The nanobody covers a mixed patch of helix and loop on arsenate reductase from Snodgrassella, the target here. Lysines and arginines ring the patch, with threonines, an asparagine and a serine among them, plus a few nonpolar side chains. Enzymes of this name reduce arsenate to arsenite. All the structures below are computer models, and each verdict on binding was read from those models, not measured at the bench.

Target, arsenate reductase: MSIRIYGISQCNTVKKARQWLIEQHISAEFIDLKKIPPTITDLQHWLTQIPKETLINSKGTTWRKLSADEKLNALSSNEAAINLMMNQPSVIKRPILVNNQRVLVGFDAQQYTEFLA

Starting nanobody: QVQLQESGGGLVQAGGSLRLSCAASERTSSIFGMGWFRQGPGKEREFAAAIEWGSGSTYYADSVKGRFTISRDNDKNTVYLQMNSLKPDDTAVYYCAAIGPDYDPDLEDPNEYAYWGQGTQVTVSS

Predicted structure:
Amino acid sequence: MSIRIYGISQCNTVKKARQWLIEQHISAEFIDLKKIPPTITDLQHWLTQIPKETLINSKGTTWRKLSADEKLNALSSNEAAINLMMNQPSVIKRPILVNNQRVLVGFDAQQYTEFLA
Amino acid sequence: QVQLQESGGGLVQAGGSLRLSCAASERTSSIFGMGWFRQGPGKEREFAAAIEWGSGSTYYADSVKGRFTISRDNDKNTVYLQMNSLKPDDTAVYYCAAIGPDYDPDLEDPNEYAYWGQGTQVTVSS
Repeated sequence: MSIRIYGISQCNTVKKARQWLIEQHISAEFIDLKKIPPTITDLQHWLTQIPKETLINSKGTTWRKLSADEKLNALSSNEAAINLMMNQPSVIKRPILVNNQRVLVGFDAQQYTEFLA
Repeated sequence: QVQLQESGGGLVQAGGSLRLSCAASERTSSIFGMGWFRQGPGKEREFAAAIEWGSGSTYYADSVKGRFTISRDNDKNTVYLQMNSLKPDDTAVYYCAAIGPDYDPDLEDPNEYAYWGQGTQVTVSS
């Protein structure tokens, strides 16, 4: 069984999620999105379960600095969203928790409990 | 460890103005940004305004755009919220908050904020 958690190590929400996993004695591999951007295959898989409008952190500063045209393009298709997320991984909402084939975005302790049951 | 102290709340008539202040008790060189959240009677806490410490870029909830202005004074480790054209719906406890070192946080998400003040009451009478 291989559980992966993707994020940025200094993000407060990611710190909360990782600490929760430690307290529950759940072993998970941390993937730092700034060091190891996700592959096209990873993003395609995540998008089968998470809409692009949810997966993209539209409230973050990377997204807010994009032009109106860049925002419109990124949301025009999954392929355009993947291109943005590969080129600027900080735009991806975090953390991403992966257990086998299942994918969860964000951190909520109740959701984590149900997801990992 | 950063401690935040709000001031400037009070009672004001509709159409009036108030200026809130939030002072950090210690040096804040490792802060990504600071913001203001508010919680009205019977409502959830909601985002009002935020400022990035480095760039000075500002962000506002739609409900306050054009009426509220966030600013900072780096020398005093203080952020301000100038609130103009106040409405009864602006009645709330206003909380100052700060984001520690981070990469591309969601400035509107309270979960991104590591440090919180105790709140200051703003009451807008009709």

Numbering runs sequentially along each chain, so it won't match the usual antibody schemes. On the target, N12, T13, K15, K16, T61, T62, R64 and S90 sit in helices, while I8, Q10, C11, K34, N57, K59, G60, K93, R94 and F107 sit in loops. The starting binder reached them mostly through CDR3, with D104 bonded to T61, T62 and S90, and E108 forming salt bridges with K59 and R64. CDR1 and CDR2 helped through F32 on T61 and Y59 on R64. That design was the first incumbent, and each mutant was compared with the incumbent of its moment.

## Mutant 1: positions 59, 103 and 111

Assessed with Y to W at position 59, Y to F at position 103 and N to M at position 111, the binder was predicted to outperform the incumbent, so all three mutations were carried forward. In CDR2, Y59 had touched only the target's R64; W59 also reached K59, G60 and T61. In CDR3, F103 kept Y103's contacts with I8 and K34 and added S90. N111 had offered only a backbone hydrogen bond to N12, whereas M111 also lay against T13, K16 and F107. The likely reason is more nonpolar and aromatic surface in contact, but the three can't be separated.

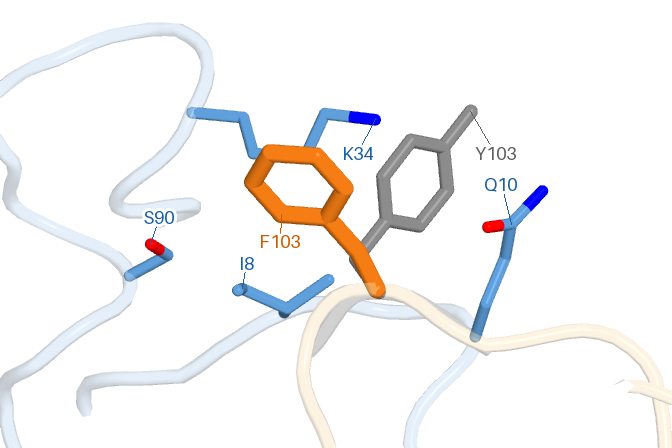
Y to F at position 103, old side chain in gray and new one in orange, with the target's I8, Q10, K34 and S90 in blue. Only one of the repeated predictions is pictured each time, with dashes for its possible hydrogen bonds; only those that persist from model to model count as bonds in the text.

## Mutant 2: positions 101, 107 and 113

Introduce P to L at position 101, L to P at position 107 and Y to S at position 113, and what you got was a large predicted decline in binding. The incumbent stayed. All three residues are in CDR3 and had only light contact with the target: P101 near Q10, L107 near K59, Y113 near N12. The model gave no trustworthy placement for the mutant, so there are no new contacts to compare. Such slight old contacts don't explain so large a drop, and the trio doesn't show which mutation mattered.

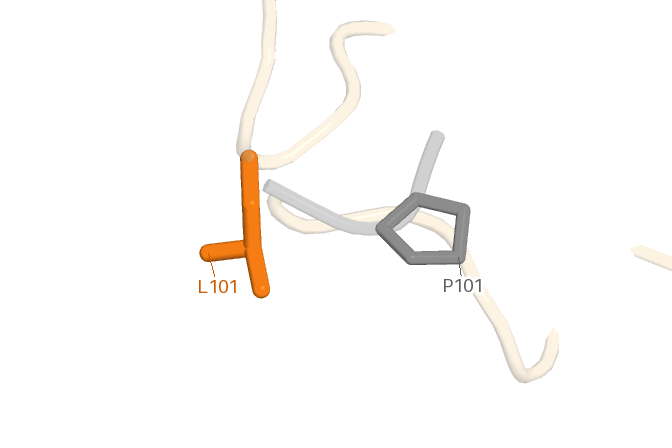
P to L at position 101, with the variant laid onto the earlier design's pose; no target residue is close enough to be drawn.

## Mutant 3: position 113

The Y to L mutation at position 113, made alone, seemed to hurt badly in the predictions, and it was dropped. Y113 sits late in CDR3, where it made only a glancing contact with the target's N12. With leucine there, the binder no longer had a reliable modelled pose. Leucine is nonpolar like much of tyrosine but lacks the aromatic ring and the hydroxyl, so one of those probably matters. The contacts don't say how.

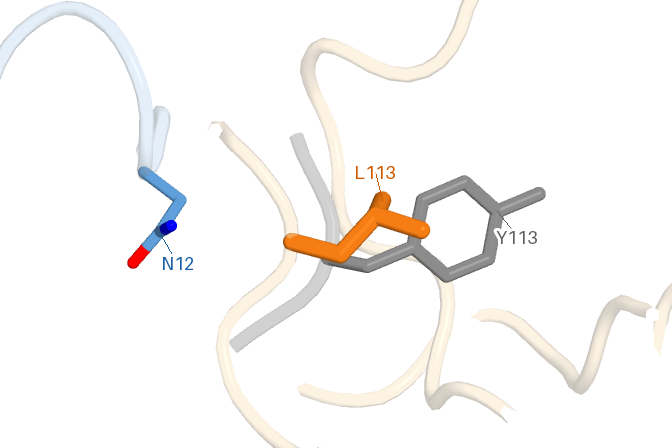
Y to L at position 113, with the variant laid onto the earlier design's pose and the target's N12 drawn.

## Mutant 4: positions 104 and 111

Against the incumbent, D to V at position 104 with M to V at position 111 was predicted to leave a much poorer binder, and neither was kept. D104, in CDR3, was the busiest residue in the interface: its side chain bonded to the target's T62 and S90 and to the backbone of T61 and T62, while its own backbone bonded to N57 and R94. M111 covered T13, K16 and F107. The modelled pose became unreliable. Valine can't form the side-chain hydrogen bonds aspartate made, which is a plausible cause, though the change at 111 may have contributed.

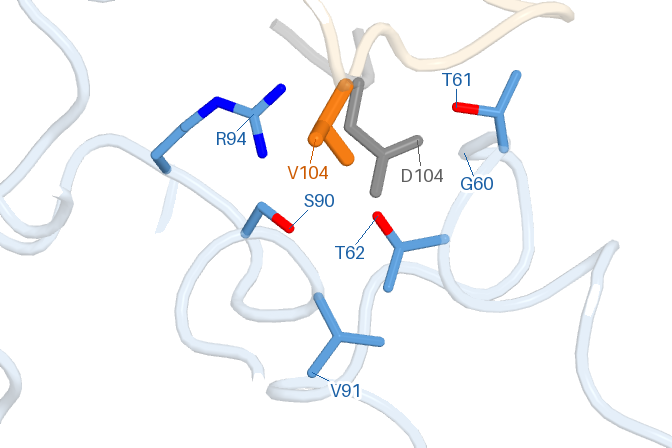
D to V at position 104, with the target's G60, T61, T62, S90, V91 and R94 drawn.

## Mutant 5: positions 107 and 114

Predicted binding strength with L to R at position 107 and A to G at position 114 seemed level with the incumbent, which stayed in place. Both residues are in CDR3. R107 brushed the target's K59, G60 and T61, where L107 had grazed only K59. A114's slight contact with N12 disappeared with glycine. Elsewhere, the binder's D102 swapped its salt bridge with R94 for hydrogen bonds to N12, and E52 lost its bond to T61. Arginine beside a lysine brings like charges together, which may be why the extra reach earned nothing.

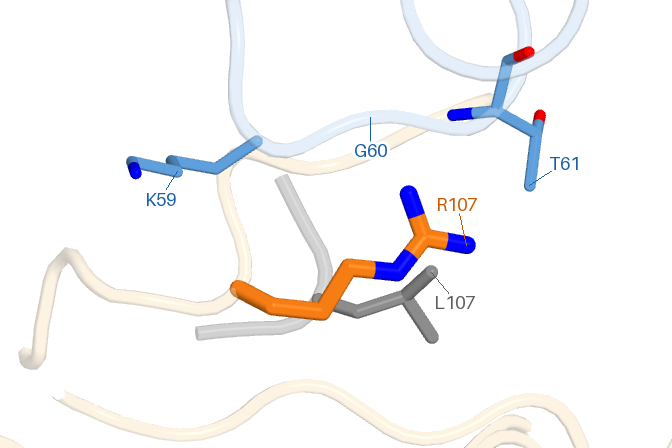
L to R at position 107, with the target's K59, G60 and T61 drawn.

## Mutant 6: positions 101 and 108

For the mutant with P to N at position 101 and E to Q at position 108, the interface with the target was predicted to be far worse, and the incumbent held. N101 kept the same faint contact with Q10 that P101 had. Q108 still rested on the target's K59, but the salt bridge E108 had made there was gone. Glutamine is close to glutamate in size but carries no charge, so the lost charge pairing is a reasonable suspect. D102 also gave up its salt bridge with R94, and the double change leaves the blame shared.

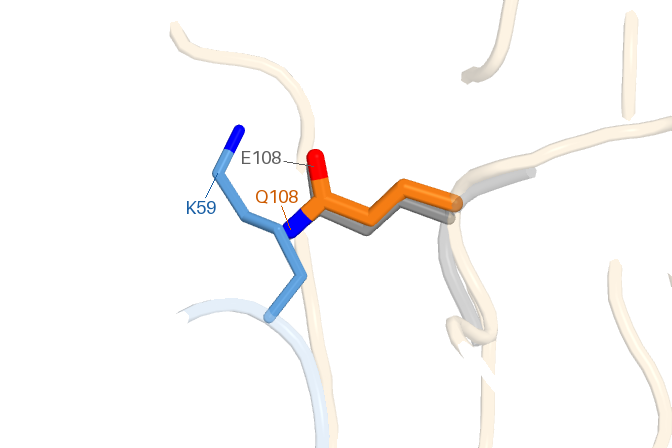
E to Q at position 108, with the target's K59 drawn.

## Mutant 7: positions 107 and 114

Assessed with L to W at position 107 and A to D at position 114, the binder was predicted to outperform the incumbent, and this pair was carried forward. L107 had only skimmed the target's K59; W107 gained a hydrogen bond between its backbone and that of K59. At the far end of CDR3, A114 had been an onlooker near N12, while D114 hydrogen-bonded to N12 and formed a salt bridge with K16. An acid facing a lysine is a natural match, and probably helped, but the pair was never split.

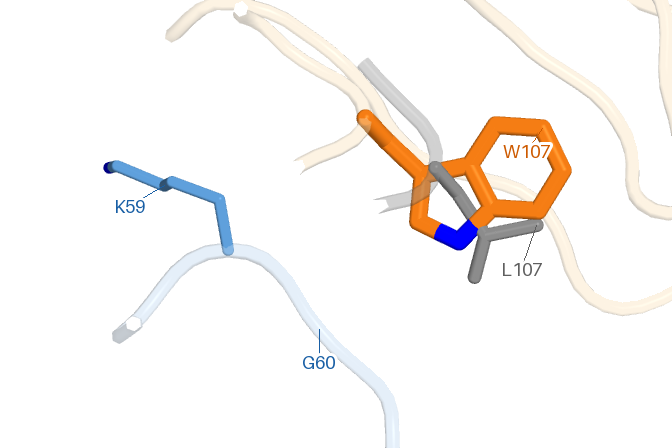
L to W at position 107, with the target's K59 and G60 drawn.

## Mutant 8: positions 105 and 109

Introduce P to M at position 105 and D to P at position 109, and what you got was a large predicted decline in binding, so both were discarded. P105, mid-CDR3, had a backbone hydrogen bond to the target's N57, and D109 had a salt bridge with K93. No dependable pose came out of the model. Proline has no charge to offer K93, which may account for part of the loss. The change at 105 could account for the rest.

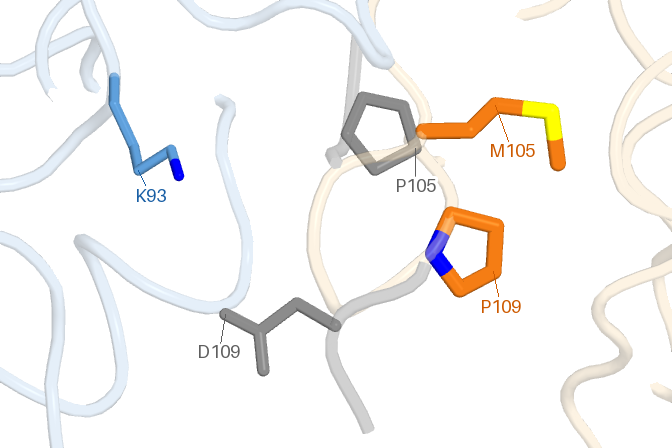
P to M at position 105 and D to P at position 109, with the target's K93 drawn.

## Mutant 9: positions 59 and 108

The change of W to Y at position 59 and E to D at position 108 seemed to hurt severely in the predictions, and the incumbent was kept. W59 had been resting on the target's R64, and E108 on K59, with a salt bridge to it. The mutant had no reliable modelled placement. Aspartate keeps glutamate's charge but is shorter, so it may not have reached K59 as well. Tyrosine had already served at 59 in the starting design, yet the pairing doesn't clear it here.

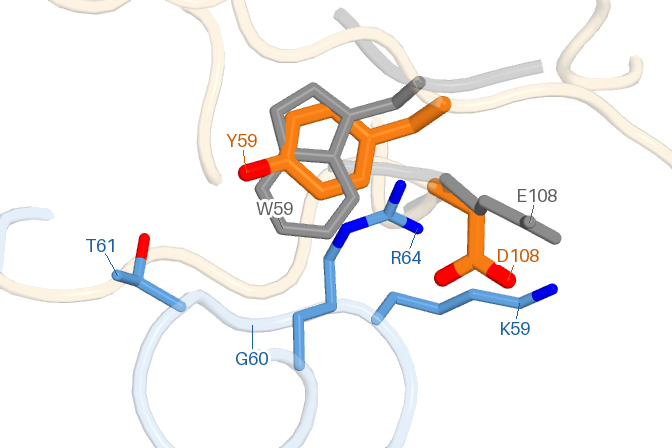
W to Y at position 59 and E to D at position 108, with the target's K59, G60, T61 and R64 drawn.

## Mutant 10: positions 102, 104 and 114

Against the incumbent, D to W at position 102, D to E at position 104 and D to S at position 114 were together predicted to leave a far poorer binder. None was kept. These CDR3 aspartates had bonded to the target's N12 (D102), to T61 and T62 (D104), and to N12 and K16 (D114). The model could no longer place the binder with confidence. Each replacement alters the size or the charge of a side chain that was bonding well, a likely source of trouble, but the three effects are tangled.

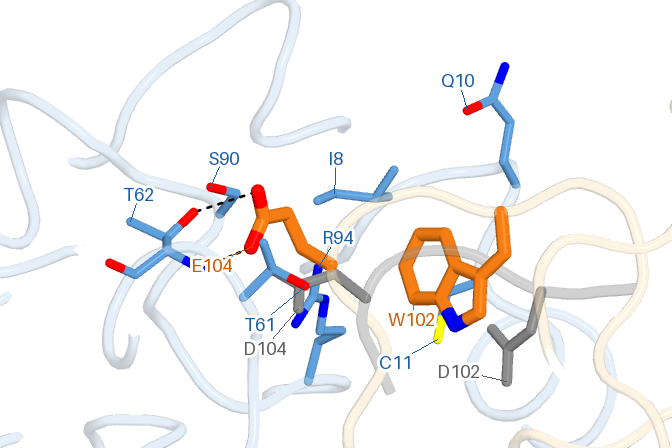
D to E at position 104 and D to W at position 102, with the target's I8, Q10, C11, T61, T62, S90 and R94 drawn.

## Mutant 11: position 101

Predicted binding strength with P to E at position 101, a single mutation, seemed higher than for the incumbent, so E101 was carried forward. P101, early in CDR3, had a backbone hydrogen bond to the target's K15. E101 lost that and only skirted N12 and K15. The gains were elsewhere: M111 now lay against T13 and F107, and Y113 picked up a backbone hydrogen bond to K16. A negative charge near K15 may help, but the direct contacts alone don't explain the improvement.

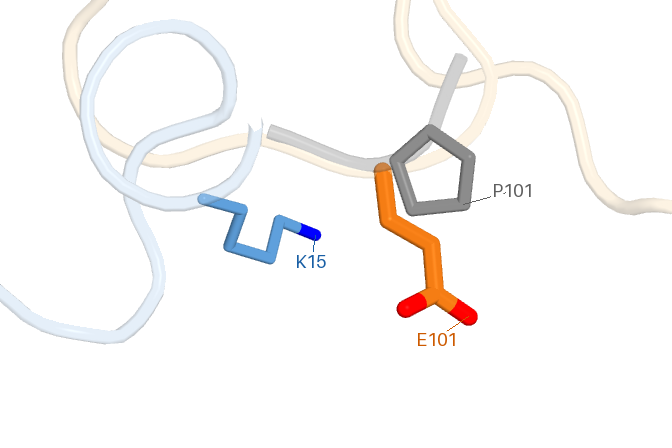
P to E at position 101, with the target's K15 drawn.

## Mutant 12: positions 59, 112 and 114

For the mutant with W to L at position 59, E to D at position 112 and D to E at position 114, the interface was predicted to be plainly worse, and the incumbent stayed. L59 still touched the target's R64. D112 hydrogen-bonded to T13 but lost the backbone bond to N12 that E112 had made. E114 only grazed N12, giving up D114's hydrogen bond there and its salt bridge with K16. Glutamate has the same charge as aspartate but is longer, so the fit at 114 probably depends on size too.

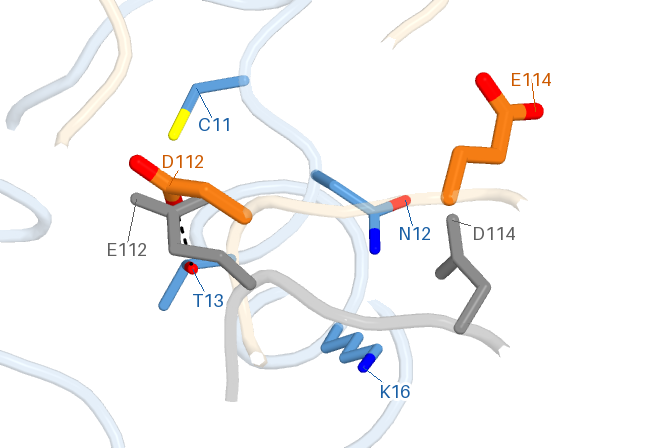
E to D at position 112 and D to E at position 114, with the target's C11, N12, T13 and K16 drawn.

## Mutant 13: positions 58, 102 and 104

Assessed with T to Y at position 58, D to M at position 102 and D to P at position 104, the binder was predicted to underperform the incumbent by a wide margin, and all three were dropped. T58, in CDR2, had a backbone hydrogen bond to the target's R64. D102 had bonded to the backbone of N12, and D104 to T61, T62 and R94. The modelled pose fell apart. Neither methionine nor proline can replace an aspartate's side-chain hydrogen bonds, a probable factor, though T58Y may have added to it.

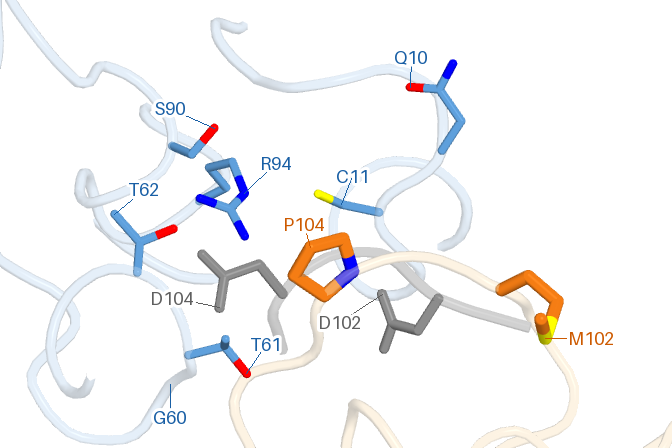
D to P at position 104 and D to M at position 102, with the variant laid onto the earlier design's pose and the target's Q10, C11, G60, T61, T62, S90 and R94 drawn.

## Mutant 14: positions 52 and 104

Introduce E to H at position 52 and D to Y at position 104, and what you got was a large predicted decline in binding. The incumbent remained. E52, in CDR2, had only a marginal contact with the target's T61, while D104 held its network with T61, T62 and R94. No credible pose was modelled. Tyrosine is much bulkier than aspartate and has no charge, so it probably fits that polar pocket poorly, but E52H was changed too.

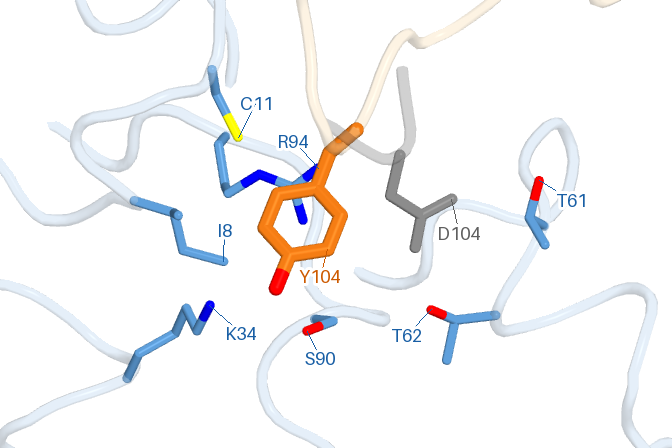
D to Y at position 104, with the variant laid onto the earlier design's pose and the target's I8, C11, K34, T61, T62, S90 and R94 drawn.

## Mutant 15: position 102

The D to I mutation at position 102, tested alone, seemed to hurt badly in the predictions, and D102 was retained. D102's side chain had hydrogen-bonded to the backbone of the target's N12. I102 made no lasting contact. F103 also lost its backbone bond to R94 and its touch on C11, and D106 lost its salt bridge with K93. New contacts from E52, W59 and F103 didn't make up for it. Isoleucine is nonpolar and can't restore the bond to N12, which is the likely root of the loss.

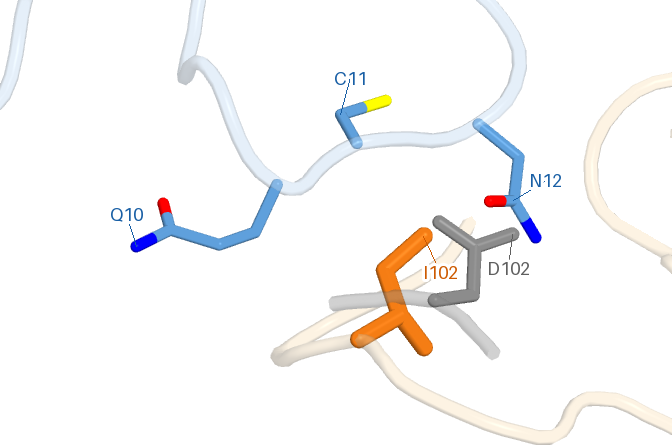
D to I at position 102, with the target's Q10, C11 and N12 drawn.

## Mutant 16: position 105

Against the incumbent, P to D at position 105, again a lone mutation, was predicted to leave a much poorer binder, so P105 stayed. Its contribution had been a backbone hydrogen bond to the target's N57. With aspartate there, the model had no firm placement. Proline is the more rigid residue, and losing that stiffness may have disturbed the loop. The one lost bond doesn't explain a drop this large.

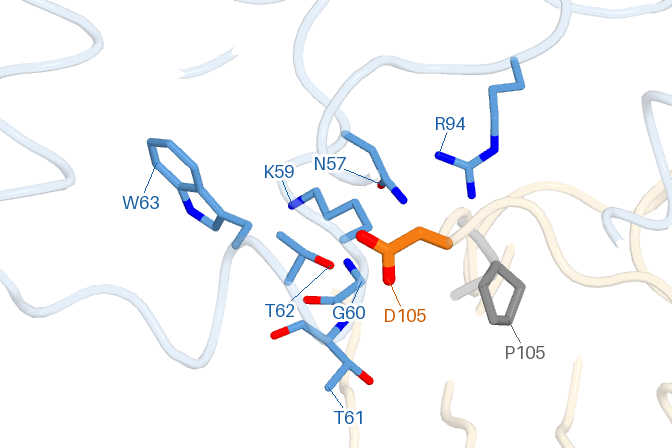
P to D at position 105, with the variant laid onto the earlier design's pose and the target's N57, K59, G60, T61, T62, W63 and R94 drawn.

## Mutant 17: positions 59, 103 and 111

Predicted binding strength with W to Y at position 59, F to D at position 103 and M to D at position 111 seemed far lower than for the incumbent, and none was kept. F103 had lain against the target's I8, Q10 and C11, M111 against T13, K16 and F107, and W59 against R64. The mutant had no dependable pose. Charged aspartate is a poor stand-in for nonpolar phenylalanine or methionine beside I8 and F107, a plausible reason, though the three weren't separated.

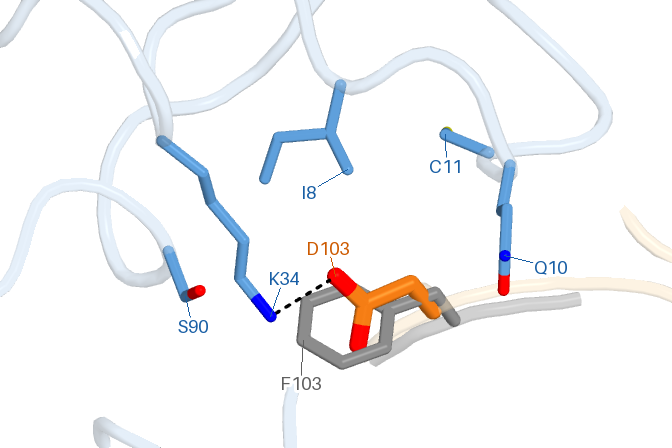
F to D at position 103, with the target's I8, Q10, C11, K34 and S90 drawn.

## The best design and what this target wants

The best design overall was the one from mutant 11, carrying Y59W, Y103F, N111M, L107W, A114D and P101E. It was predicted to bind far better than the starting nanobody, with a confidently modelled interface.

Final nanobody: QVQLQESGGGLVQAGGSLRLSCAASERTSSIFGMGWFRQGPGKEREFAAAIEWGSGSTWYADSVKGRFTISRDNDKNTVYLQMNSLKPDDTAVYYCAAIGEDFDPDWEDPMEYDYWGQGTQVTVSS

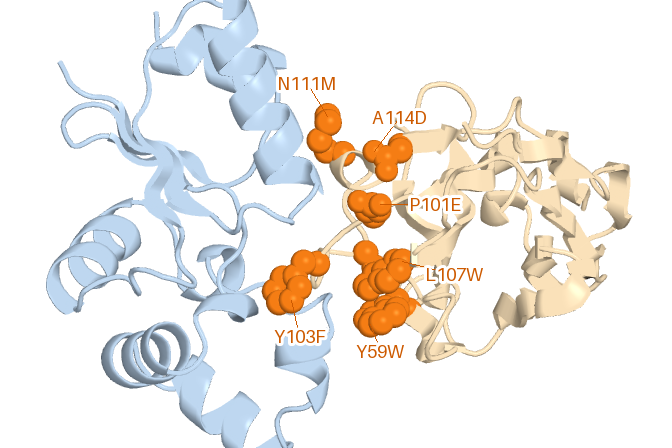
The whole final complex, target in pale blue and binder in pale orange, with the side chains that differ from the start as orange spheres.

The predictions favor acids at the polar and positively charged parts of this surface. D102 is the clearest case: it bonds to the target's N12, and isoleucine alone cost a great deal. D104 bonds to T61 and T62, and valine, glutamate, proline and tyrosine all appeared in much poorer mutants, though always with other changes. E108 pairs with K59, and both glutamine and aspartate came up in losing combinations, so charge and length may both count. D114 suits N12 and K16, while serine and glutamate there fared worse in company. E101 helped on its own.

Nonpolar or aromatic side chains are favored at 103, against I8 and C11, and at 111, against T13 and F107; aspartate at both, alongside W59Y, went badly. Tryptophan at 59 and 107 arrived in improved mutants, but neither was tested alone. Keep Y113 and P105, since a single substitution at either was predicted to be very costly, even though their direct contacts are modest. The things to avoid are uncharged replacements for the key acids, charge in the nonpolar spots, and the assumption that a residue with few contacts is free to change.